Researcher: Which surface of the target, a DUF2218 domain-containing protein, does this nanobody cover?

Modeller: A patch of beta strands and adjoining loops. All structures and outcomes here are computed predictions, not measurements.

Researcher: The target sequence is: MTKNSRLAVLRRRHGLEPPLRSVPDLPNDTLMEKQSMTTTTTTVTSTAVVPTAHGSRYLQQLCKHWSHNLTVEFSREQGSVIFPHDARGAAWPGDGRLLLDAGDDTLTCRIEASSDGQLEALKGAVVRHLDRFAFREAPLHVDWRDGV

The starting nanobody is: QVQLQESGGGLVQAGGSLRLSCAASGRTFFIPNMGWYRQAPGKEREFVATISLVGKTYYADSVKGRFTISRDNAKNTVYLQMNSLKPEDTAVYYCAASGTVLRKSQYGRAEAMDYWGQGTQVTVSS

Structure prediction before any mutation:
């Protein structure tokens, strides 16, 4: 009886006005038209180790920003953000996840995505938000290493 | 809050391999560290390996080069690939997890782990 709440949440994914959520910048949804695919979902990953002495500050700013509308958990040194597969009308094969680790001189960003398309979209979202929060030392060098 | 269930233990001959799995359930959204400990009869529980959210790993010297820890965050599961097994590896293997970030000084310290599985027996025959 109460299992239909997922449909109510999803009625906004066609780009009509408005989702009521204040959504942070989310992956580009131009790939929605390709959601008719087989269910062979593989997790694809990429990791960037960003040199910075301010990793904890950026981690907290990123997580606070996304906690507005996404599932986020964090401390000063580690964080996790879930990007729903259907955010902004997308139809990714599965949810994406951003994992953050702040060291003394680094911020490690790891993306776990359901497809190459979602992976590239999330790289863009991470870099855009990092550059915004790190404006005093921008541009940060973000060198993504795919796979692991 | 977090329940841990190990699997994959058993009997194996020296030189052989086993792969342990540990699935986390419950409130599993944020588990910064997961790891493996083991306890042989009559001995204290000892550290084997730990892995962070981003995949940083740490090993006890006795298993380094033979064991590999990994995790699949989408499945909330940690694995221990055990190769080149020796009779000295015979123990009950426990999965453990921390709901907080471990500092380097806390690696290998059982007191830093918040959640524990019931254990799985690994027996290495000569």
């Amino acid at each position: 009886m109460t299992k239909n709440s997922r449909l109510a949440v999803l009625r906004r994914r066609h780009g009509l006005e408005p989702p009521l959520r204040s959504v942070p910048d989310l992956p580009n949804d131009t790939l929605m038209e390709k959601q008719s695919m087989t269910t062979t979902t593989t997790t694809v990953t990429s990791t960037a180790v960003v040199p910075t002495a301010h990793g904890s500050r950026y981690l907290q700013q990123l997580c606070k920003h996304w906690s507005h509308n996404l599932t986020v958990e964090f401390s000063r040194e580690q964080g996790s953000v879930i990007f729903p597969h259907d955010a902004r009308g997308a139809a990714w094969p599965g949810d994406g996840r951003l994992l953050l680790d702040a060291g003394d001189d680094t911020l490690t960003c790891r993306i776990e995505a359901s497809s190459d398309g979602q992976l590239e979209a999330l790289k863009g979202a991470v870099v855009r938000h990092l550059d915004r929060f790190a404006f005093r030392e921008a541009p940060l060098h973000v060198d993504w290493r795919d796979g692991v | 809050q977090v329940q841990l269930q190990e699997s994959g233990g058993g009997l194996v001959q020296a030189g052989g391999s086993l792969r342990l799995s540990c699935a986390a359930s419950g409130r599993t959204f944020f588990i910064p560290n997961m790891g493996w400990y083991r306890q042989a009869p009559g001995k204290e529980r000892e550290f084997v390996a730990t892995i962070s959210l981003v995949g940083k790993t740490y090993y006890a010297d006795s298993v380094k080069g033979r064991f590999t820890i990994s995790r699949d965050n989408a499945k909330n599961t940690v694995y221990l690939q055990m190769n080149s097994l020796k009779p000295e590896d015979t123990a009950v293997y426990y999965c453990a997890a921390s709901g907080t970030v471990l500092r380097k000084s806390q690696y290998g310290r059982a007191e830093a782990m918040d959640y524990w599985g019931q254990g799985t027996q690994v027996t290495v025959s000569s």

Numbering runs sequentially along each chain, without an antibody scheme. Each step is compared with the baseline, the best design so far. What does p.Phe29Ser/p.Gly99Arg/p.Ala110Glu do in the binding loops CDR1 and CDR3?

Modeller: It is predicted to boost binding and becomes the baseline. The starting nanobody has no reliable placement, whereas this one docks, with Ser29 hydrogen-bonding to target Glu73. Binder Arg99 only grazes that glutamate, and binder Glu110 makes no lasting contact. No single mutation can take the credit.

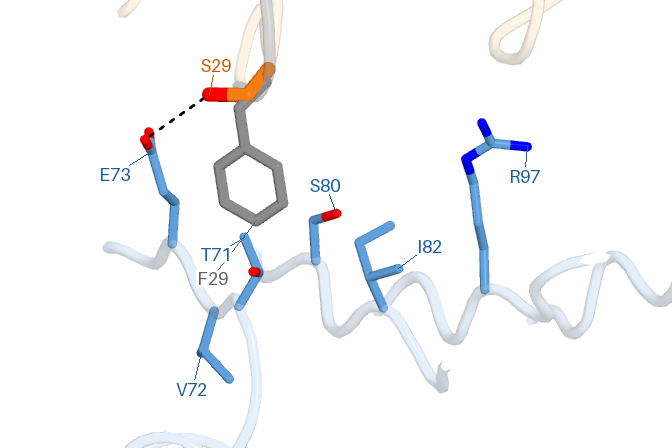
The p.Phe29Ser site near target Glu73 and Ser80, with the old side chain gray, the new one orange and target residues blue. Throughout, dashed lines are the polar contacts of just the one model drawn; the text follows the consensus of the predictions, so the two can differ.

Researcher: What about p.Val54Phe in CDR2?

Modeller: It is predicted to diminish binding sharply, so valine stays. Binder Val54 nestles against target Leu99, Leu100, Asp101, Thr108 and Arg110. With phenylalanine, no dependable complex emerges, suggesting that the ring is too large for this niche.

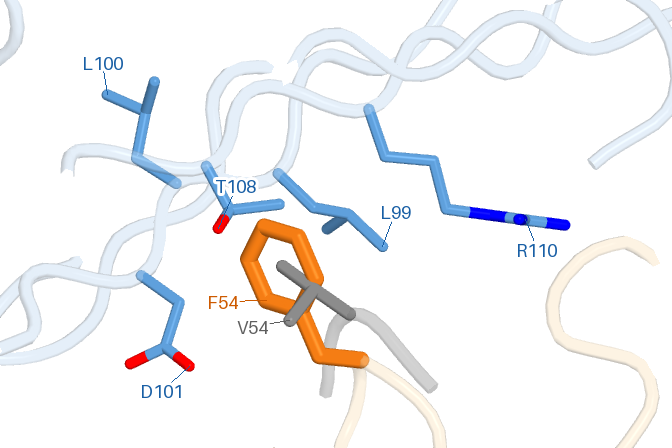
The p.Val54Phe site among target Leu99, Asp101, Thr108 and Arg110.

Researcher: And p.Ser52Leu/p.Leu53Gln/p.Lys56Asn, also in CDR2?

Modeller: Predicted binding diminishes greatly, and the set is dropped. In the baseline, Ser52 brushes target Gln78 and Asp101, Leu53 rests on target Leu99, and Lys56 forms a salt bridge with target Asp101. Giving up both hydrophobic packing and a charge pair could explain why the variant's placement is uncertain.

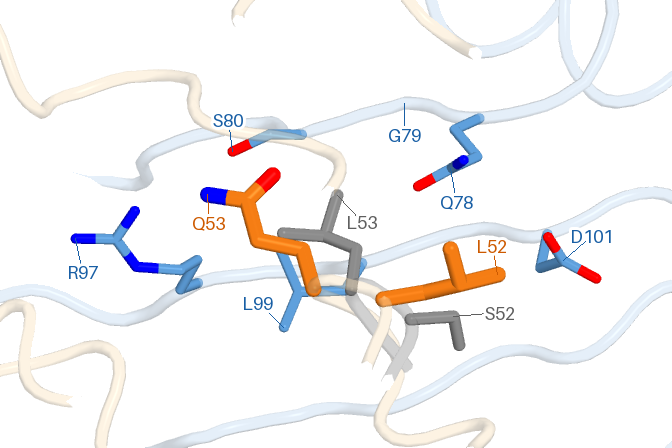
The p.Ser52Leu/p.Leu53Gln sites near target Gln78, Leu99 and Asp101.

Researcher: How does p.Val54Asn/p.Val101His, spanning CDR2 and CDR3, fare?

Modeller: The pair is predicted to diminish binding severely, and both valines remain. Asparagine puts a polar amide in binder Val54's niche, while histidine enlarges binder Val101, which lies against target Glu77 and Gln78. Either could account for the loss of a clear docking position.

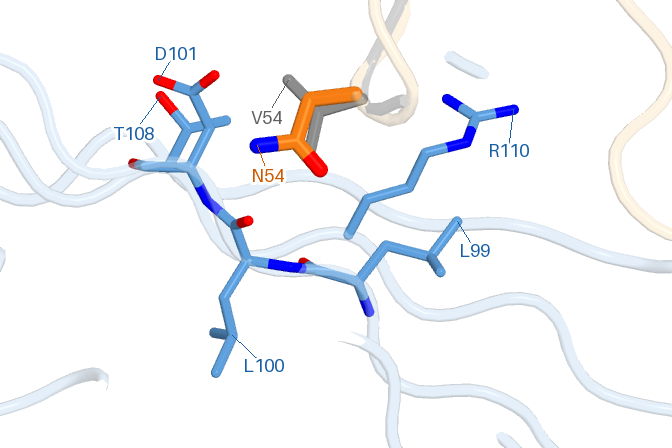
The p.Val54Asn mutation overlaid on the baseline pose, near target Leu99, Asp101 and Arg110.

Researcher: What happens with p.Pro32Leu/p.Asn33Leu/p.Lys56Arg in CDR1 and CDR2?

Modeller: Modelled binding is much diminished, so the baseline stands. Binder Pro32 and Asn33 only skim target Gln78, and binder Lys56 pairs with target Asp101. Arginine keeps the positive charge, yet the variant has no convincing placement. The contacts don't identify the cause.

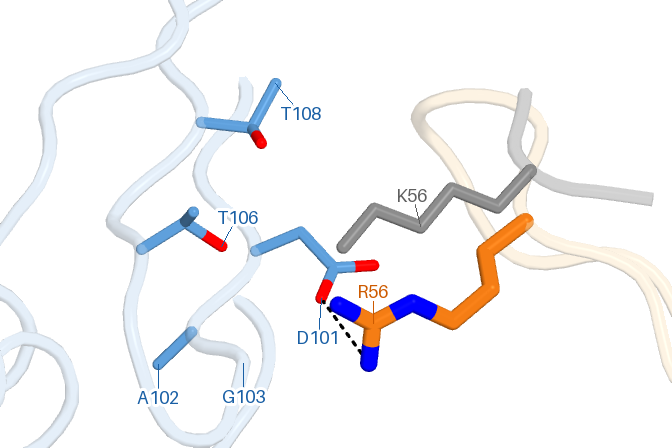
The p.Lys56Arg site near target Asp101, Thr106 and Thr108.

Researcher: And p.Asn33Leu alone?

Modeller: That is predicted to boost binding, and it carries forward. Leucine gives up asparagine's faint contact with target Gln78, the nanobody shifts, and its Val101 leaves target Glu77. These contacts don't explain the gain, though an effect on loop shape might. The previous loss now seems more likely to involve the other two mutations.

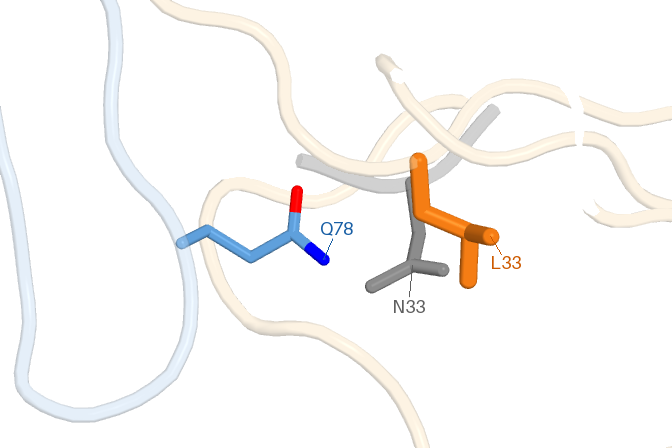
The p.Asn33Leu site beside target Gln78.

Researcher: What comes of p.Ser29Tyr/p.Phe30Tyr/p.Pro32His/p.Leu53Ser in CDR1 and CDR2?

Modeller: They are predicted to diminish binding heavily and are discarded. The baseline's Phe30 lies across target Glu73, Phe74, Gln78, Gly79 and Ser80, its Ser29 bonds to target Glu73, and its Pro32 now sits against target Gln78. Larger side chains may crowd this patch, while serine offers target Leu99 less to pack against. The variant finds no settled position.

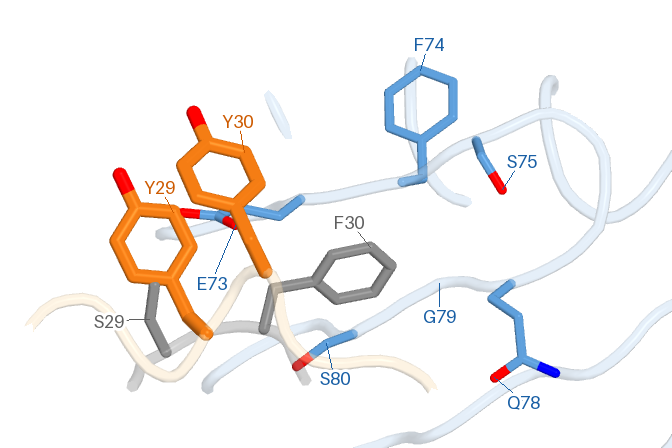
The p.Ser29Tyr/p.Phe30Tyr mutations overlaid on the baseline pose, near target Glu73, Phe74 and Gln78.

Researcher: And p.Ser29Trp/p.Phe30Pro/p.Pro32Ala/p.Leu53Trp at the same positions?

Modeller: Expected binding diminishes steeply, leaving the baseline unchanged. The nanobody loses its Phe30 ring, has its proline relocated, and presents bulky tryptophans where it met target Glu73 and Leu99. Docking becomes unreliable, plausibly through both altered packing and altered backbone shape.

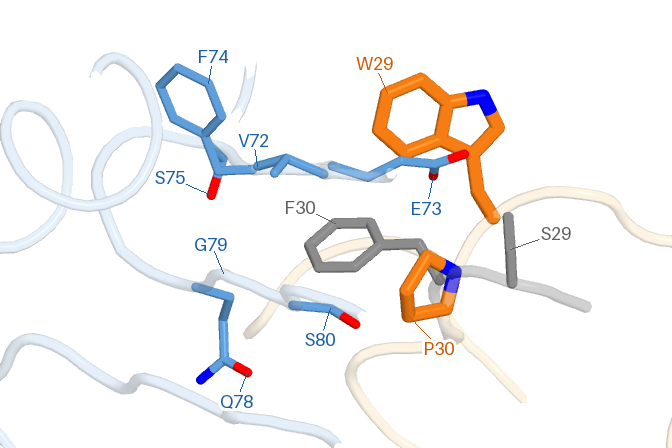
The p.Ser29Trp/p.Phe30Pro mutations overlaid on the baseline pose, near target Glu73, Phe74 and Gly79.

Researcher: In CDR3, what does p.Thr100Arg/p.Val101Ala/p.Leu102Val/p.Asp114Gln do?

Modeller: This step boosts predicted binding and gives a new baseline. The pose shifts: binder Ala101 meets target Glu77, where valine lay against Gln78, and binder Val102 gains a backbone hydrogen bond to target Gln78 that leucine lacked. Binder Arg27 and Arg103 form salt bridges with target Glu73 and Glu77, respectively. Binder positions 100 and 114 have no persistent contact before or after, so the benefit may come from how the whole set reseats the loops.

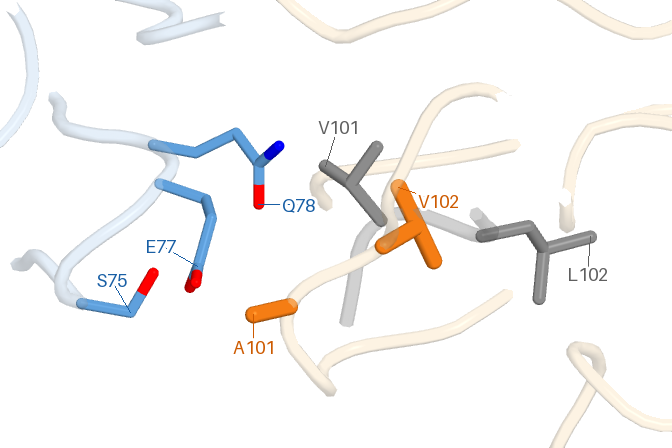
The p.Val101Ala/p.Leu102Val sites near target Ser75, Glu77 and Gln78.

Researcher: What about p.Arg27Asn/p.Ser29His/p.Phe30Tyr/p.Leu53Phe in CDR1 and CDR2?

Modeller: It is predicted to diminish binding greatly and isn't kept. The nanobody docks in a shifted position, with His29 bonding to target Glu73, Tyr30 to the backbone of target Gln78, and Phe53 lying against target Gln78 and Leu99. However, binder Arg27's salt bridge disappears, as does packing by binder Pro32 and Ala101. Those losses apparently outweigh the new contacts.

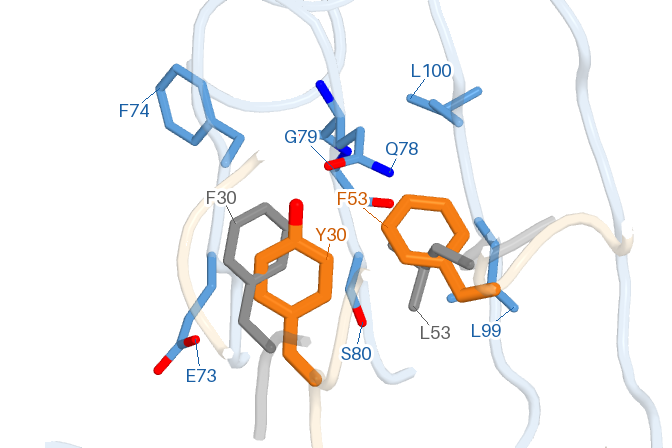
The p.Phe30Tyr/p.Leu53Phe sites near target Glu73, Gln78 and Leu99.

Researcher: And p.Phe30Leu/p.Val54Trp/p.Arg99Tyr/p.Ala101Gln, across all three loops?

Modeller: Computed binding diminishes drastically, so none is retained. The variant, which cannot be placed reliably, removes binder Phe30's ring and the charge of binder Arg99, by now salt-bridged to target Glu73. It also adds bulk beside target Glu77 and in binder Val54's niche. Crowding there would fit the phenylalanine result, but this step doesn't isolate it.

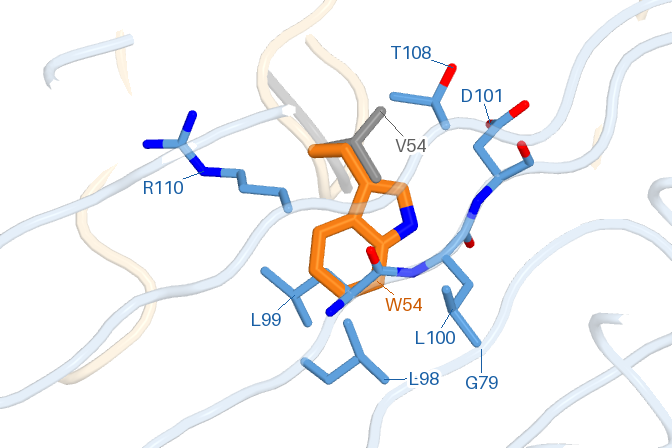
The p.Val54Trp mutation overlaid on the baseline pose, near target Leu99, Thr108 and Arg110.

Researcher: What does p.Phe30Asn do by itself?

Modeller: It is predicted to diminish binding strongly, and phenylalanine stays. The ring covers target Glu73, Phe74, Gln78 and Gly79, and without it docking is uncertain. Glycine leaves backbone exposed for a flat ring to lie on, a fit that a small amide probably cannot reproduce.

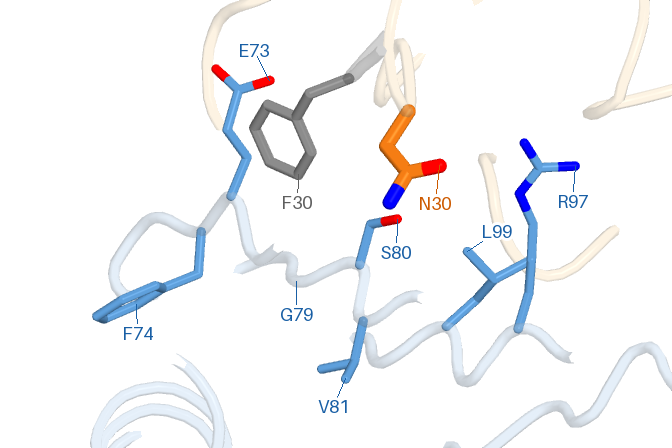
The p.Phe30Asn mutation overlaid on the baseline pose, near target Glu73, Phe74 and Gly79.

Researcher: And p.Pro32Leu alone?

Modeller: Predicted binding diminishes sharply, so it is set aside. Proline rests against target Gln78, while the leucine variant has no clear placement. This mutation may therefore have sufficed to spoil the earlier combination containing it.

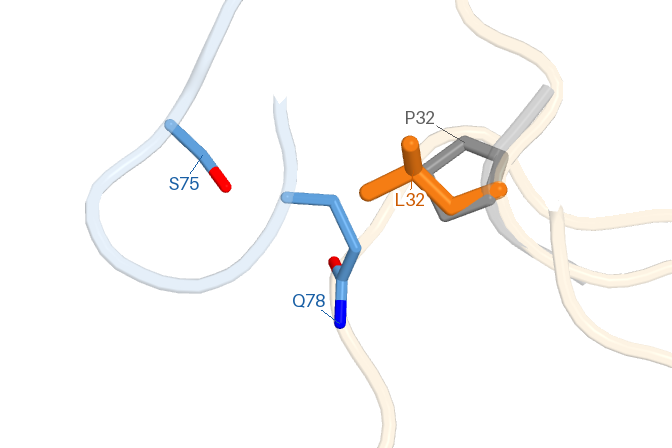
The p.Pro32Leu mutation overlaid on the baseline pose, near target Ser75 and Gln78.

Researcher: How does p.Pro32Ser compare?

Modeller: It too is predicted to diminish binding severely, and proline remains. The defined fit against target Gln78 is again lost. Since small polar and larger hydrophobic replacements both fare badly, proline's restraint on the backbone is probably what matters.

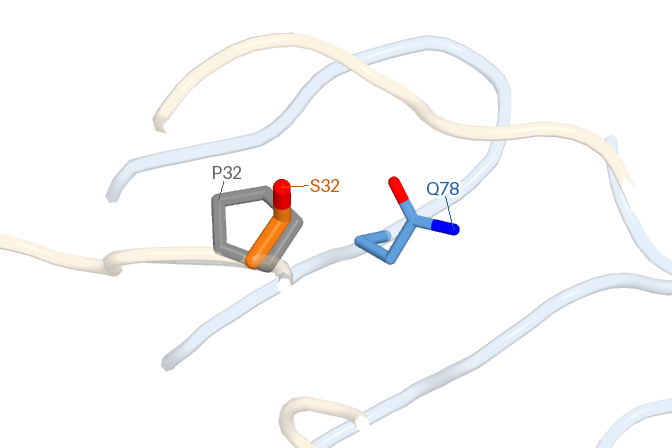
The p.Pro32Ser mutation overlaid on the baseline pose, beside target Gln78.

Researcher: What about p.Ser29Asn/p.Arg103Ser in CDR1 and CDR3?

Modeller: Together they are predicted to boost binding, and both are kept. Binder position 29 trades its hydrogen bond to target Glu73 for a backbone hydrogen bond to target Ser80. Binder Ser103 loses arginine's salt bridge with target Glu77, while the bridge from binder Lys56 to target Asp101 reappears. The exchange seems favorable overall, though neither mutation is tested alone.

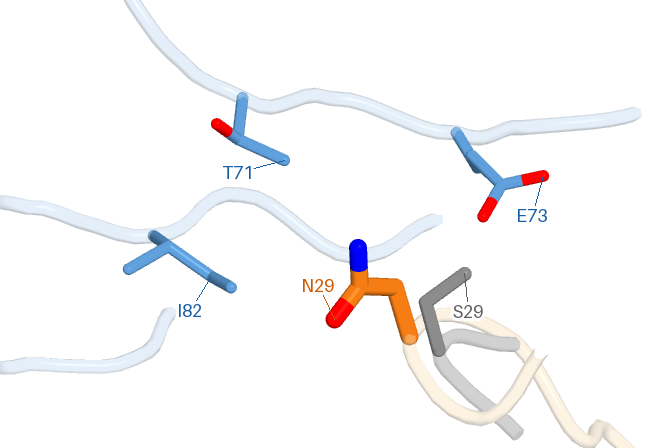
The p.Ser29Asn site near target Thr71, Glu73 and Ile82.

Researcher: Which design is best overall?

Modeller: That one, whose accumulated mutations are predicted to boost binding greatly over the start, with a confidently modelled interface: QVQLQESGGGLVQAGGSLRLSCAASGRTNFIPLMGWYRQAPGKEREFVATISLVGKTYYADSVKGRFTISRDNAKNTVYLQMNSLKPEDTAVYYCAASRRAVSKSQYGREEAMQYWGQGTQVTVSS

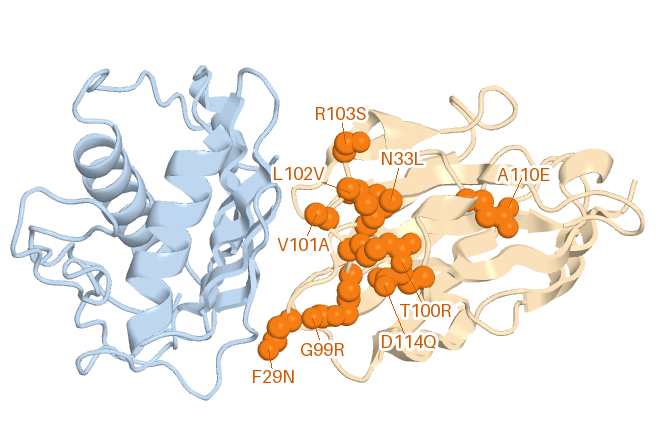
The whole final complex, with the target pale blue, the binder pale orange and side chains that differ from the start as orange spheres.

Researcher: So what does this target want from a binder?

Modeller: The predictions favor close packing supported by charge pairs. On the binder, that means a phenyl ring at 30 over target Glu73, Phe74, Gln78 and Gly79, proline at 32 against target Gln78, and leucine at 53 with a compact, hydrophobic valine at 54 by target Leu99. Positive side chains meet the acids: binder Arg27 and Arg99 at target Glu73, and binder Lys56 at target Asp101. Binder Asn29, Val102 and framework Asn73 add hydrogen bonds to target Ser80, Gln78 and Glu112, respectively, while binder Leu33 seems to help indirectly.

The clearest things to avoid, according to the single-mutation predictions, are an aromatic ring at binder position 54, a small polar residue at 30, and loss of proline at 32. The preferences at binder positions 27, 53, 56 and 99 are less certain, because they rest on contacts and combined mutations.